Target, the Doc (death on curing) toxin from Rhodopirellula: MKIQLSKAAANDIHEIETYTLSNFGTSQTLDFLGKLEDALTLISTQSAMGTLRPEFDPPNHQFRYQAILRSFIVVYEEHEESLLVAQIIHGSRNLLSELLRESGDETE

Starting design, a 73-residue minibinder: SEEQKKLLELLQGGFDPRFDFGGNKDKFIEAIRKELPSFSEEDAKRVFRALELQGYIQVDDKDENKFKPAPQQ

Modelled complex:
């Protein structure tokens, strides 16, 4: 399955790269990029692994939400032969818990 | 640092895929390791994959060592 990033998702990655490089340096930035690629590849082979949260979807979309790398959420939608990554959100632990929580379930 | 500046510039697409590196992954890796001597082959491969993921380059469907500019979205 081919991975495609929206313009917004590509920009999200760029912002993370800039922040990481400025605050943590080259080695940490390269590590992030490698782990990001691995995580997206896993999602592309198991696209049903992300959580459906219709209450978060904009009109005319059915996104899945998958936590990666402890602090990011990949927002994606599967098309016939490609995985469209719509956003990569850097979230707090509380945000990740809320986005990945099943309706009415408060488990951590 | 000078290394951080070079990496950031590269990750922002500060090259032309059609003219730089001959559209060849192996040449890209060689050039990156020459320009950034602290980078391993794996490090250069991570940069290449990041550029592909972010839409700066498109790898050929039949030859993983060839690449071209990605279509603008």
């Amino acid at each position: 399955m081919k991975i495609q990033l929206s313009k917004a998702a590509a920009n999200d990655i760029h912002e993370i790269e800039t922040y990481t490089l400025s605050n943590f340096g080259t080695s940490q930035t390269l590590d992030f990029l490698g782990k990001l690629e691995d995580a997206l590849t896993l999602i592309s082979t198991q696209s049903a692994m992300g959580t459906l949260r219709p209450e978060f979807d904009p009109p005319n979309h059915q996104f899945r939400y998958q936590a990666i790398l402890r602090s990011f959420i990949v927002v994606y939608e599967e098309h016939e032969e490609s995985l469209l990554v719509a956003q990569i959100i850097h979230g707090s632990r509380n945000l990740l818990s809320e986005l990945l929580r099943e309706s009415g379930d408060e488990t951590e | 640092s000078e290394e951080q500046k070079k990496l950031l510039e590269l990750l922002q697409g500060g090259f032309d895929p059609r003219f730089d590196f001959g559209g060849n992954k192996d040449k890209f890796i060689e050039a990156i390791r020459k320009e950034l001597p602290s980078f391993s082959e794996e490090d250069a491969k991570r940069v290449f994959r990041a550029l592909e993921l972010q839409g700066y380059i498109q790898v050929d469907d039949k030859d993983e060592n060839k690449f071209k500019p990605a279509p603008q979205q």

The site is mostly helical, spanning target Ile13 to Leu21 and Thr26 to Thr41, with strand residue Leu5 alongside. It mixes leucines with acidic and other polar side chains, and the binder meets it with helices 1 and 3 and a loop. Every structure and effect on binding here comes from computational prediction rather than measurement.

The first swap is Asp43Leu in binder helix 3, where the aspartate rests against target Leu30. Predicted binding is sharply reduced, and the starting design remains the running best. The variant cannot be placed reliably on the target. Leucine looks like a natural partner for leucine, so the aspartate may supply something else, such as a polar, solvent-facing edge.

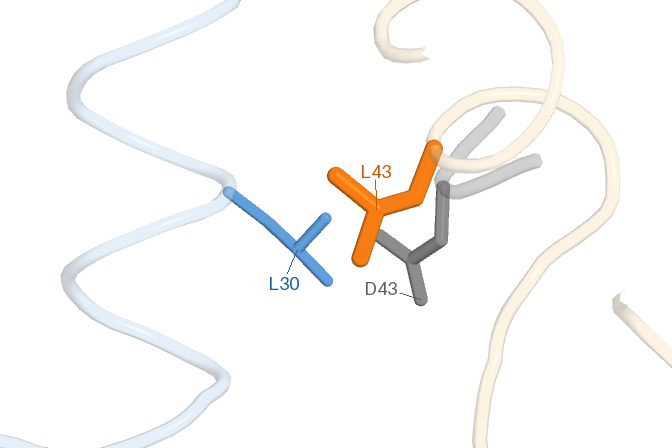
Asp43Leu overlaid on the earlier pose near target Leu30, with the old side chain gray, the new one orange and target residues blue. In every panel, a dashed line is a polar contact in that particular model; the text goes by what most predictions agree on, which may be fewer bonds.

Arg46Ile and Gln58Glu come together. Binder Arg46, in helix 3, lies against target Gly34, while strand residue Gln58 has no lasting target contact. The pair is expected to enhance affinity greatly and becomes the running best. Ile46 covers target Leu30, Leu33 and Gly34, and Glu58 stays off the interface. Binder Gln12 gains hydrogen bonds to target Glu17, Thr18 and the His14 backbone, while binder Ala50 and Gln54 lose their packing against target Leu33 and Ile13, respectively. A branched hydrocarbon plausibly suits the leucine patch beside the glycine, though neither swap is tested alone.

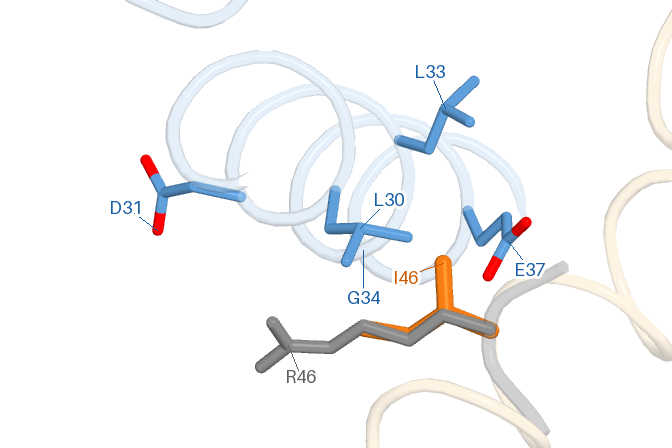
Arg46Ile with target Leu30, Asp31, Leu33, Gly34 and Glu37.

Gln4Asn shortens a binder helix 1 side chain that touches target Leu21. Predicted binding is improved, and the swap is carried forward. Asn4 touches the same leucine, so the contacts do not explain the gain.

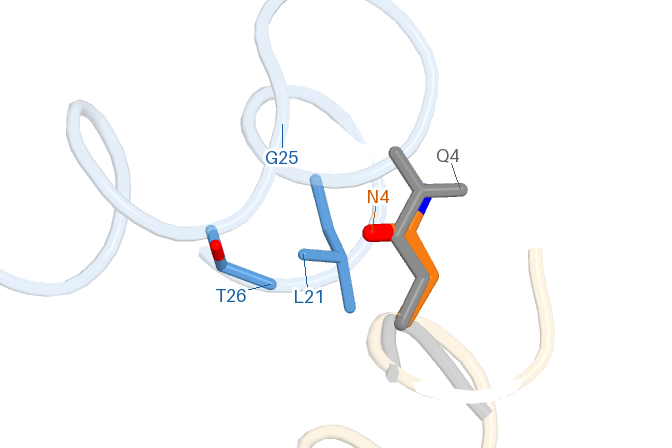
Gln4Asn with target Leu21, Gly25 and Thr26.

Next door, Glu3Thr replaces a binder glutamate that leans on target Thr26 and hydrogen bonds to it. This is expected to reduce affinity strongly and is dropped. No dependable complex emerges, perhaps because threonine is too short to preserve that bond.

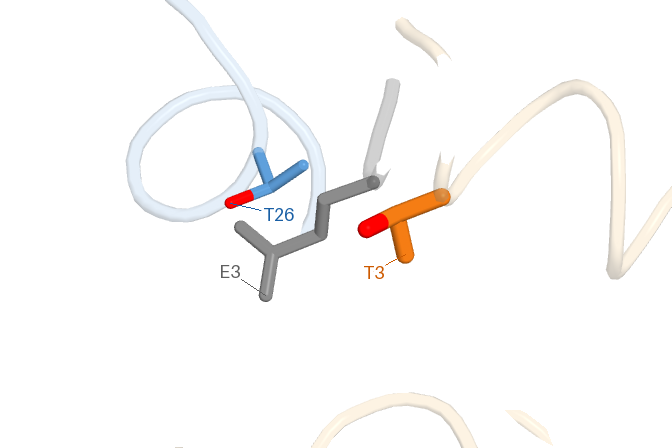
Glu3Thr overlaid on the earlier pose beside target Thr26.

Arg49Gln alters binder helix 3, where the arginine forms salt bridges with target Glu37 and Asp38 and a hydrogen bond with Thr41. Predicted binding falls steeply, so Arg49 stays. The variant's placement is uncertain. A shorter, neutral amide probably cannot stand in for a positive charge at this acidic patch.

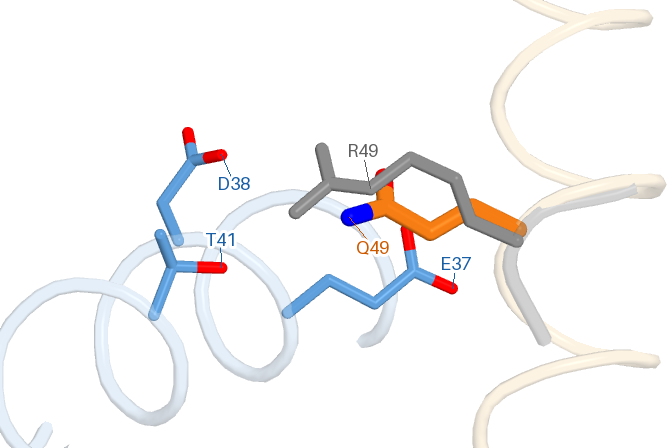
Arg49Gln overlaid on the earlier pose with target Glu37, Asp38 and Thr41.

Val47Phe enlarges a binder helix 3 residue that only grazes target Leu30. A large loss of affinity is expected, and the running best stands. The variant finds no convincing position on the target. The ring may crowd the interface or the binder's own core.

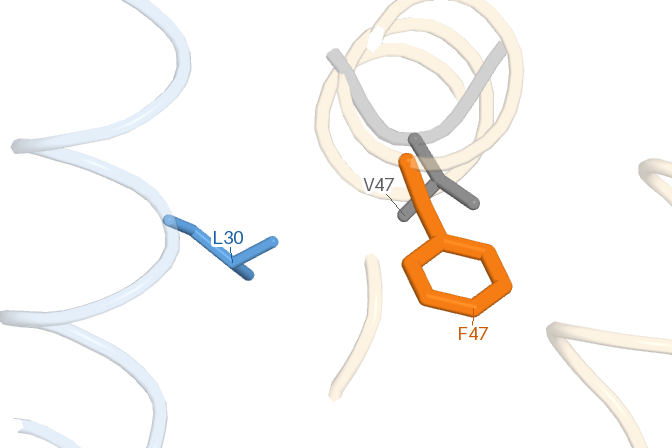
Val47Phe beside target Leu30.

Glu3Tyr puts an aromatic ring where the binder's glutamate bonds to target Thr26. Predicted binding is much reduced, and the swap is discarded. With no reliable complex to inspect, one inference is that a hydroxyl cannot replace the carboxylate, even on a longer side chain.

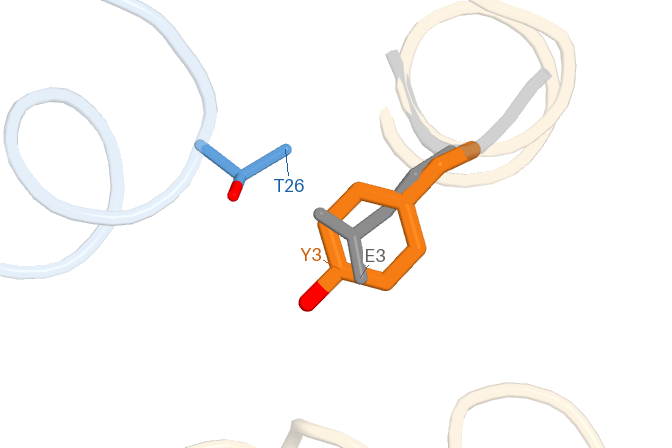
Glu3Tyr overlaid on the earlier pose beside target Thr26.

Tyr56Gln changes a binder loop residue that just brushes target His14. Predicted binding is essentially unchanged, and the running best keeps tyrosine. Gln56 makes no persistent target contact, suggesting that the light touch contributes little in this design.

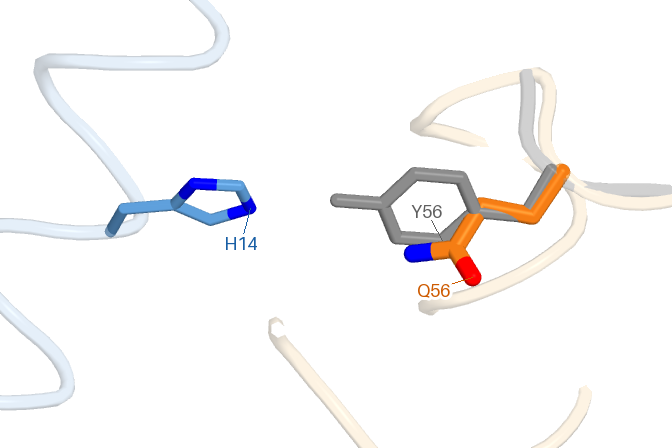
Tyr56Gln near target His14.

Ile46Met places a flexible chain where the binder's isoleucine covers target Leu30, Leu33 and Gly34. The swap is expected to reduce affinity greatly and is not kept. The bound arrangement becomes uncertain. Since methionine is also hydrophobic, shape seems to matter here.

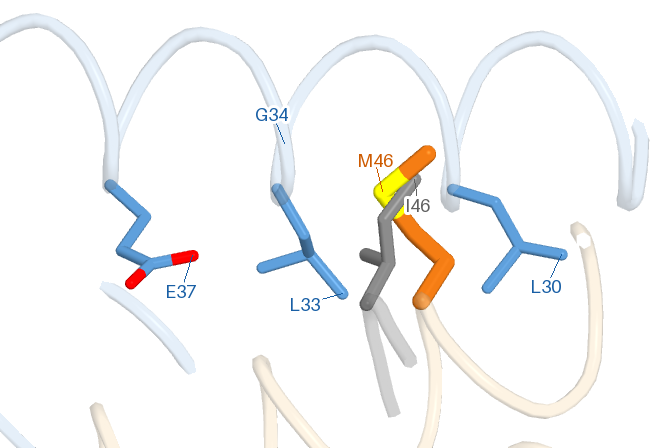
Ile46Met with target Leu30, Leu33, Gly34 and Glu37.

Phe39Arg is paired with Ile46Leu. The binder's loop phenylalanine sits against target Thr26 and Leu30, and its isoleucine against Leu30, Leu33 and Gly34. Predicted binding drops sharply, and neither swap is retained. Arg39 keeps target Thr26 and hydrogen bonds to Ser27 but leaves Leu30, while Leu46 loses target Leu33. Among other shifts, binder Asn4 replaces Glu3 in bonding to target Thr26. Poorer coverage of the leucines is a likely cause, though the blame cannot be divided.

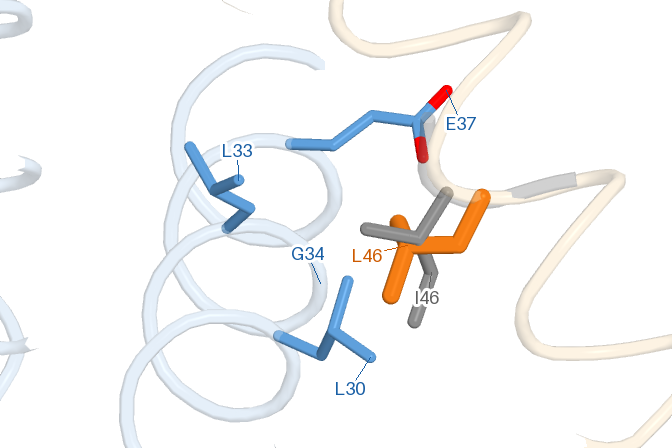
Ile46Leu with target Leu30, Leu33, Gly34 and Glu37.

Glu3Met trades the binder glutamate at target Thr26 for a nonpolar chain of similar length. Much weaker affinity is expected, so Glu3 remains. The variant has no trustworthy placement, which suggests that length without the carboxylate is not enough.

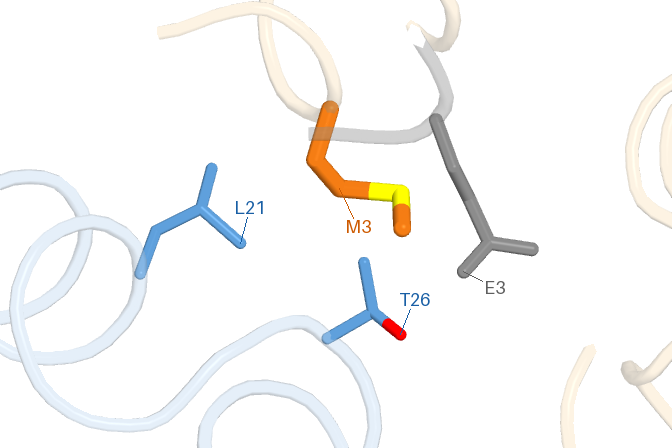
Glu3Met overlaid on the earlier pose with target Leu21 and Thr26.

Another variant combines Glu3Pro and Ala50Phe. Binder Glu3 bonds to target Thr26, and the backbone of Ala50, in helix 3, bonds to target Glu37. Predicted binding is greatly reduced, and both swaps are dropped. No clear docking results. Proline removes the side-chain hydrogen bond and phenylalanine may be too bulky, so either could be responsible.

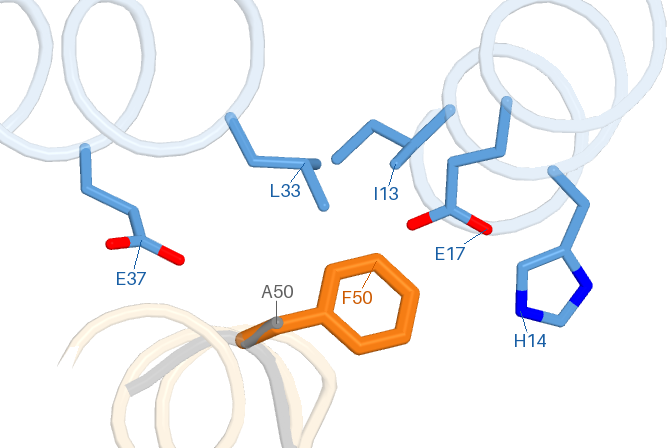
Ala50Phe overlaid on the earlier pose with target Ile13, His14, Glu17, Leu33 and Glu37.

Asp43Ile revisits the binder aspartate against target Leu30. It is expected to reduce affinity severely, leaving the running best as it is. As with leucine, the complex is poorly defined. Small size or negative charge may matter here, but the contact alone does not say why.

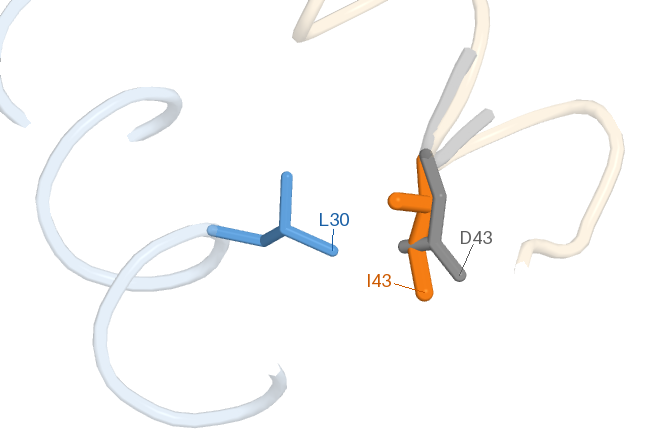
Asp43Ile overlaid on the earlier pose beside target Leu30.

Phe39Met and Arg49Lys change the binder ring on target Thr26 and Leu30 and the binder arginine at target Glu37, Asp38 and Thr41. Predicted binding is reduced, and the pair is set aside. Met39 retains only target Leu30, and Lys49 touches target Glu37 without the salt bridges or hydrogen bond. Binder Asn4 again takes over from Glu3 at target Thr26. Arginine's broad, charged tip may matter, although the missing ring could also explain the loss.

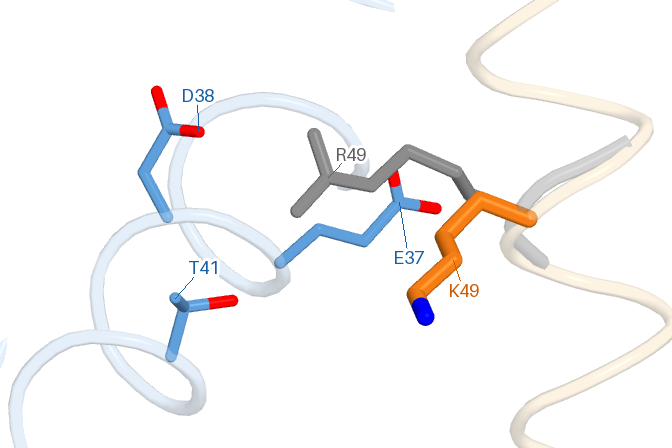
Arg49Lys with target Glu37, Asp38 and Thr41.

Glu3Val and Asn4Val replace the binder residues touching target Thr26 and Leu21, respectively. Expected affinity is far lower, and neither is adopted. The binder's position is left unresolved. The result fits the other losses of Glu3, though adjacent valines may also unsettle the helix.

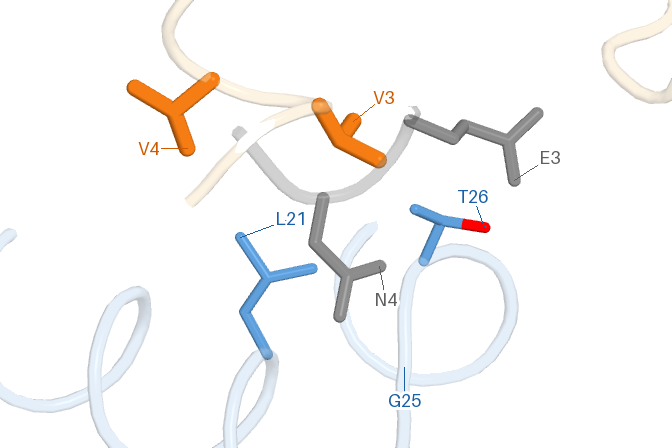
Glu3Val and Asn4Val overlaid on the earlier pose with target Leu21, Gly25 and Thr26.

Gln54Tyr changes a binder helix 3 residue that hydrogen bonds to target His14 and Glu17. The swap is expected to enhance affinity and joins the running best. Tyr54 keeps a hydrogen bond to target Glu17 and lies against Leu5, Ile13, His14 and Glu17, while binder Leu53 loses contact with target Ile3. The ring probably buries more surface while its hydroxyl preserves the polar link.

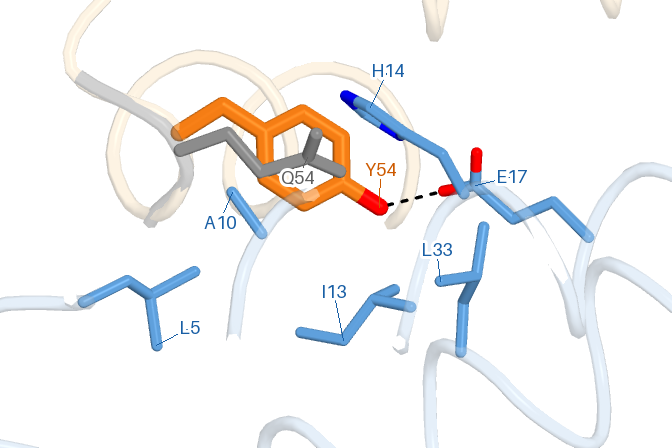
Gln54Tyr with target Leu5, Ala10, Ile13, His14, Glu17 and Leu33.

Leu8Phe enlarges a binder helix 1 residue resting on target Leu21. Predicted binding is strongly reduced, so leucine stays. Phe8 still touches target Leu21, but binder Gln12 loses its hydrogen bonds to target Glu17, Thr18 and the His14 backbone. The ring may push the next helical turn out of bonding range.

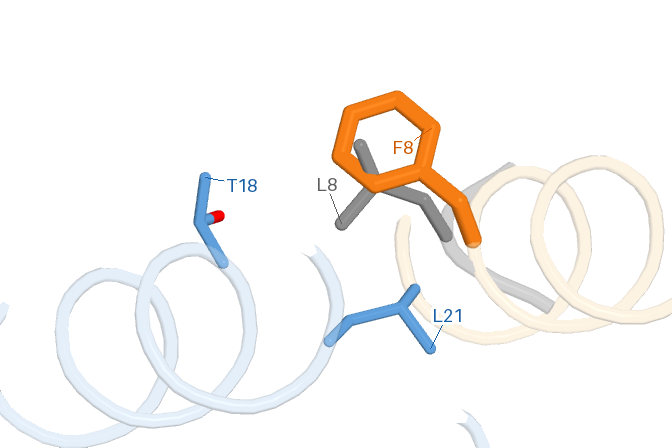
Leu8Phe with target Thr18 and Leu21.

The overall best carries Gln4Asn, Arg46Ile, Gln54Tyr and Gln58Glu. Its interface is modelled with confidence, and its predicted binding is greatly improved over the start.

Final design: SEENKKLLELLQGGFDPRFDFGGNKDKFIEAIRKELPSFSEEDAKIVFRALELYGYIEVDDKDENKFKPAPQQ

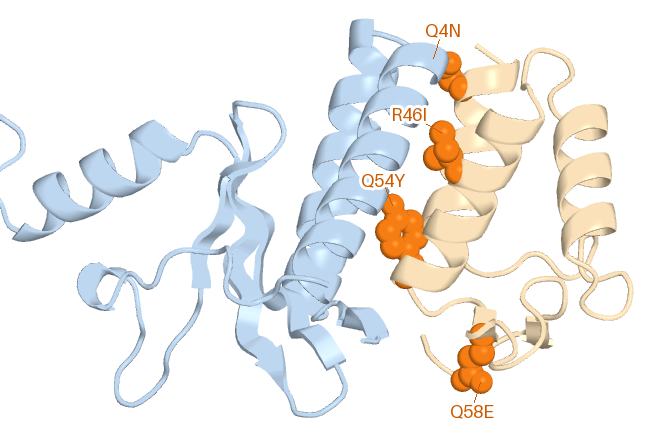
The final complex, with the target pale blue, the binder pale orange and side chains that differ from the start as orange spheres.

For this target, the predictions favor closely fitted hydrophobic cover bordered by specific polar contacts. Target Leu30, Leu33 and Gly34 are best served by isoleucine at binder position 46, with Phe39 also covering Leu30. Tyrosine at binder position 54 combines packing on target Leu5 and Ile13 with a hydrogen bond to Glu17. Binder leucines 7, 11 and 53 add nonpolar contact, though they are never varied. Around these, the predictions favor binder Arg49 facing target Glu37 and Asp38, binder Glu3 at target Thr26, binder Asn4 at target Leu21, and binder Gln12 within reach of target His14, Glu17 and Thr18. They argue against removing the charge at binder positions 3 or 49, putting a branched hydrophobic residue at 43, using methionine at 46, or fitting phenylalanine into 8 or 47.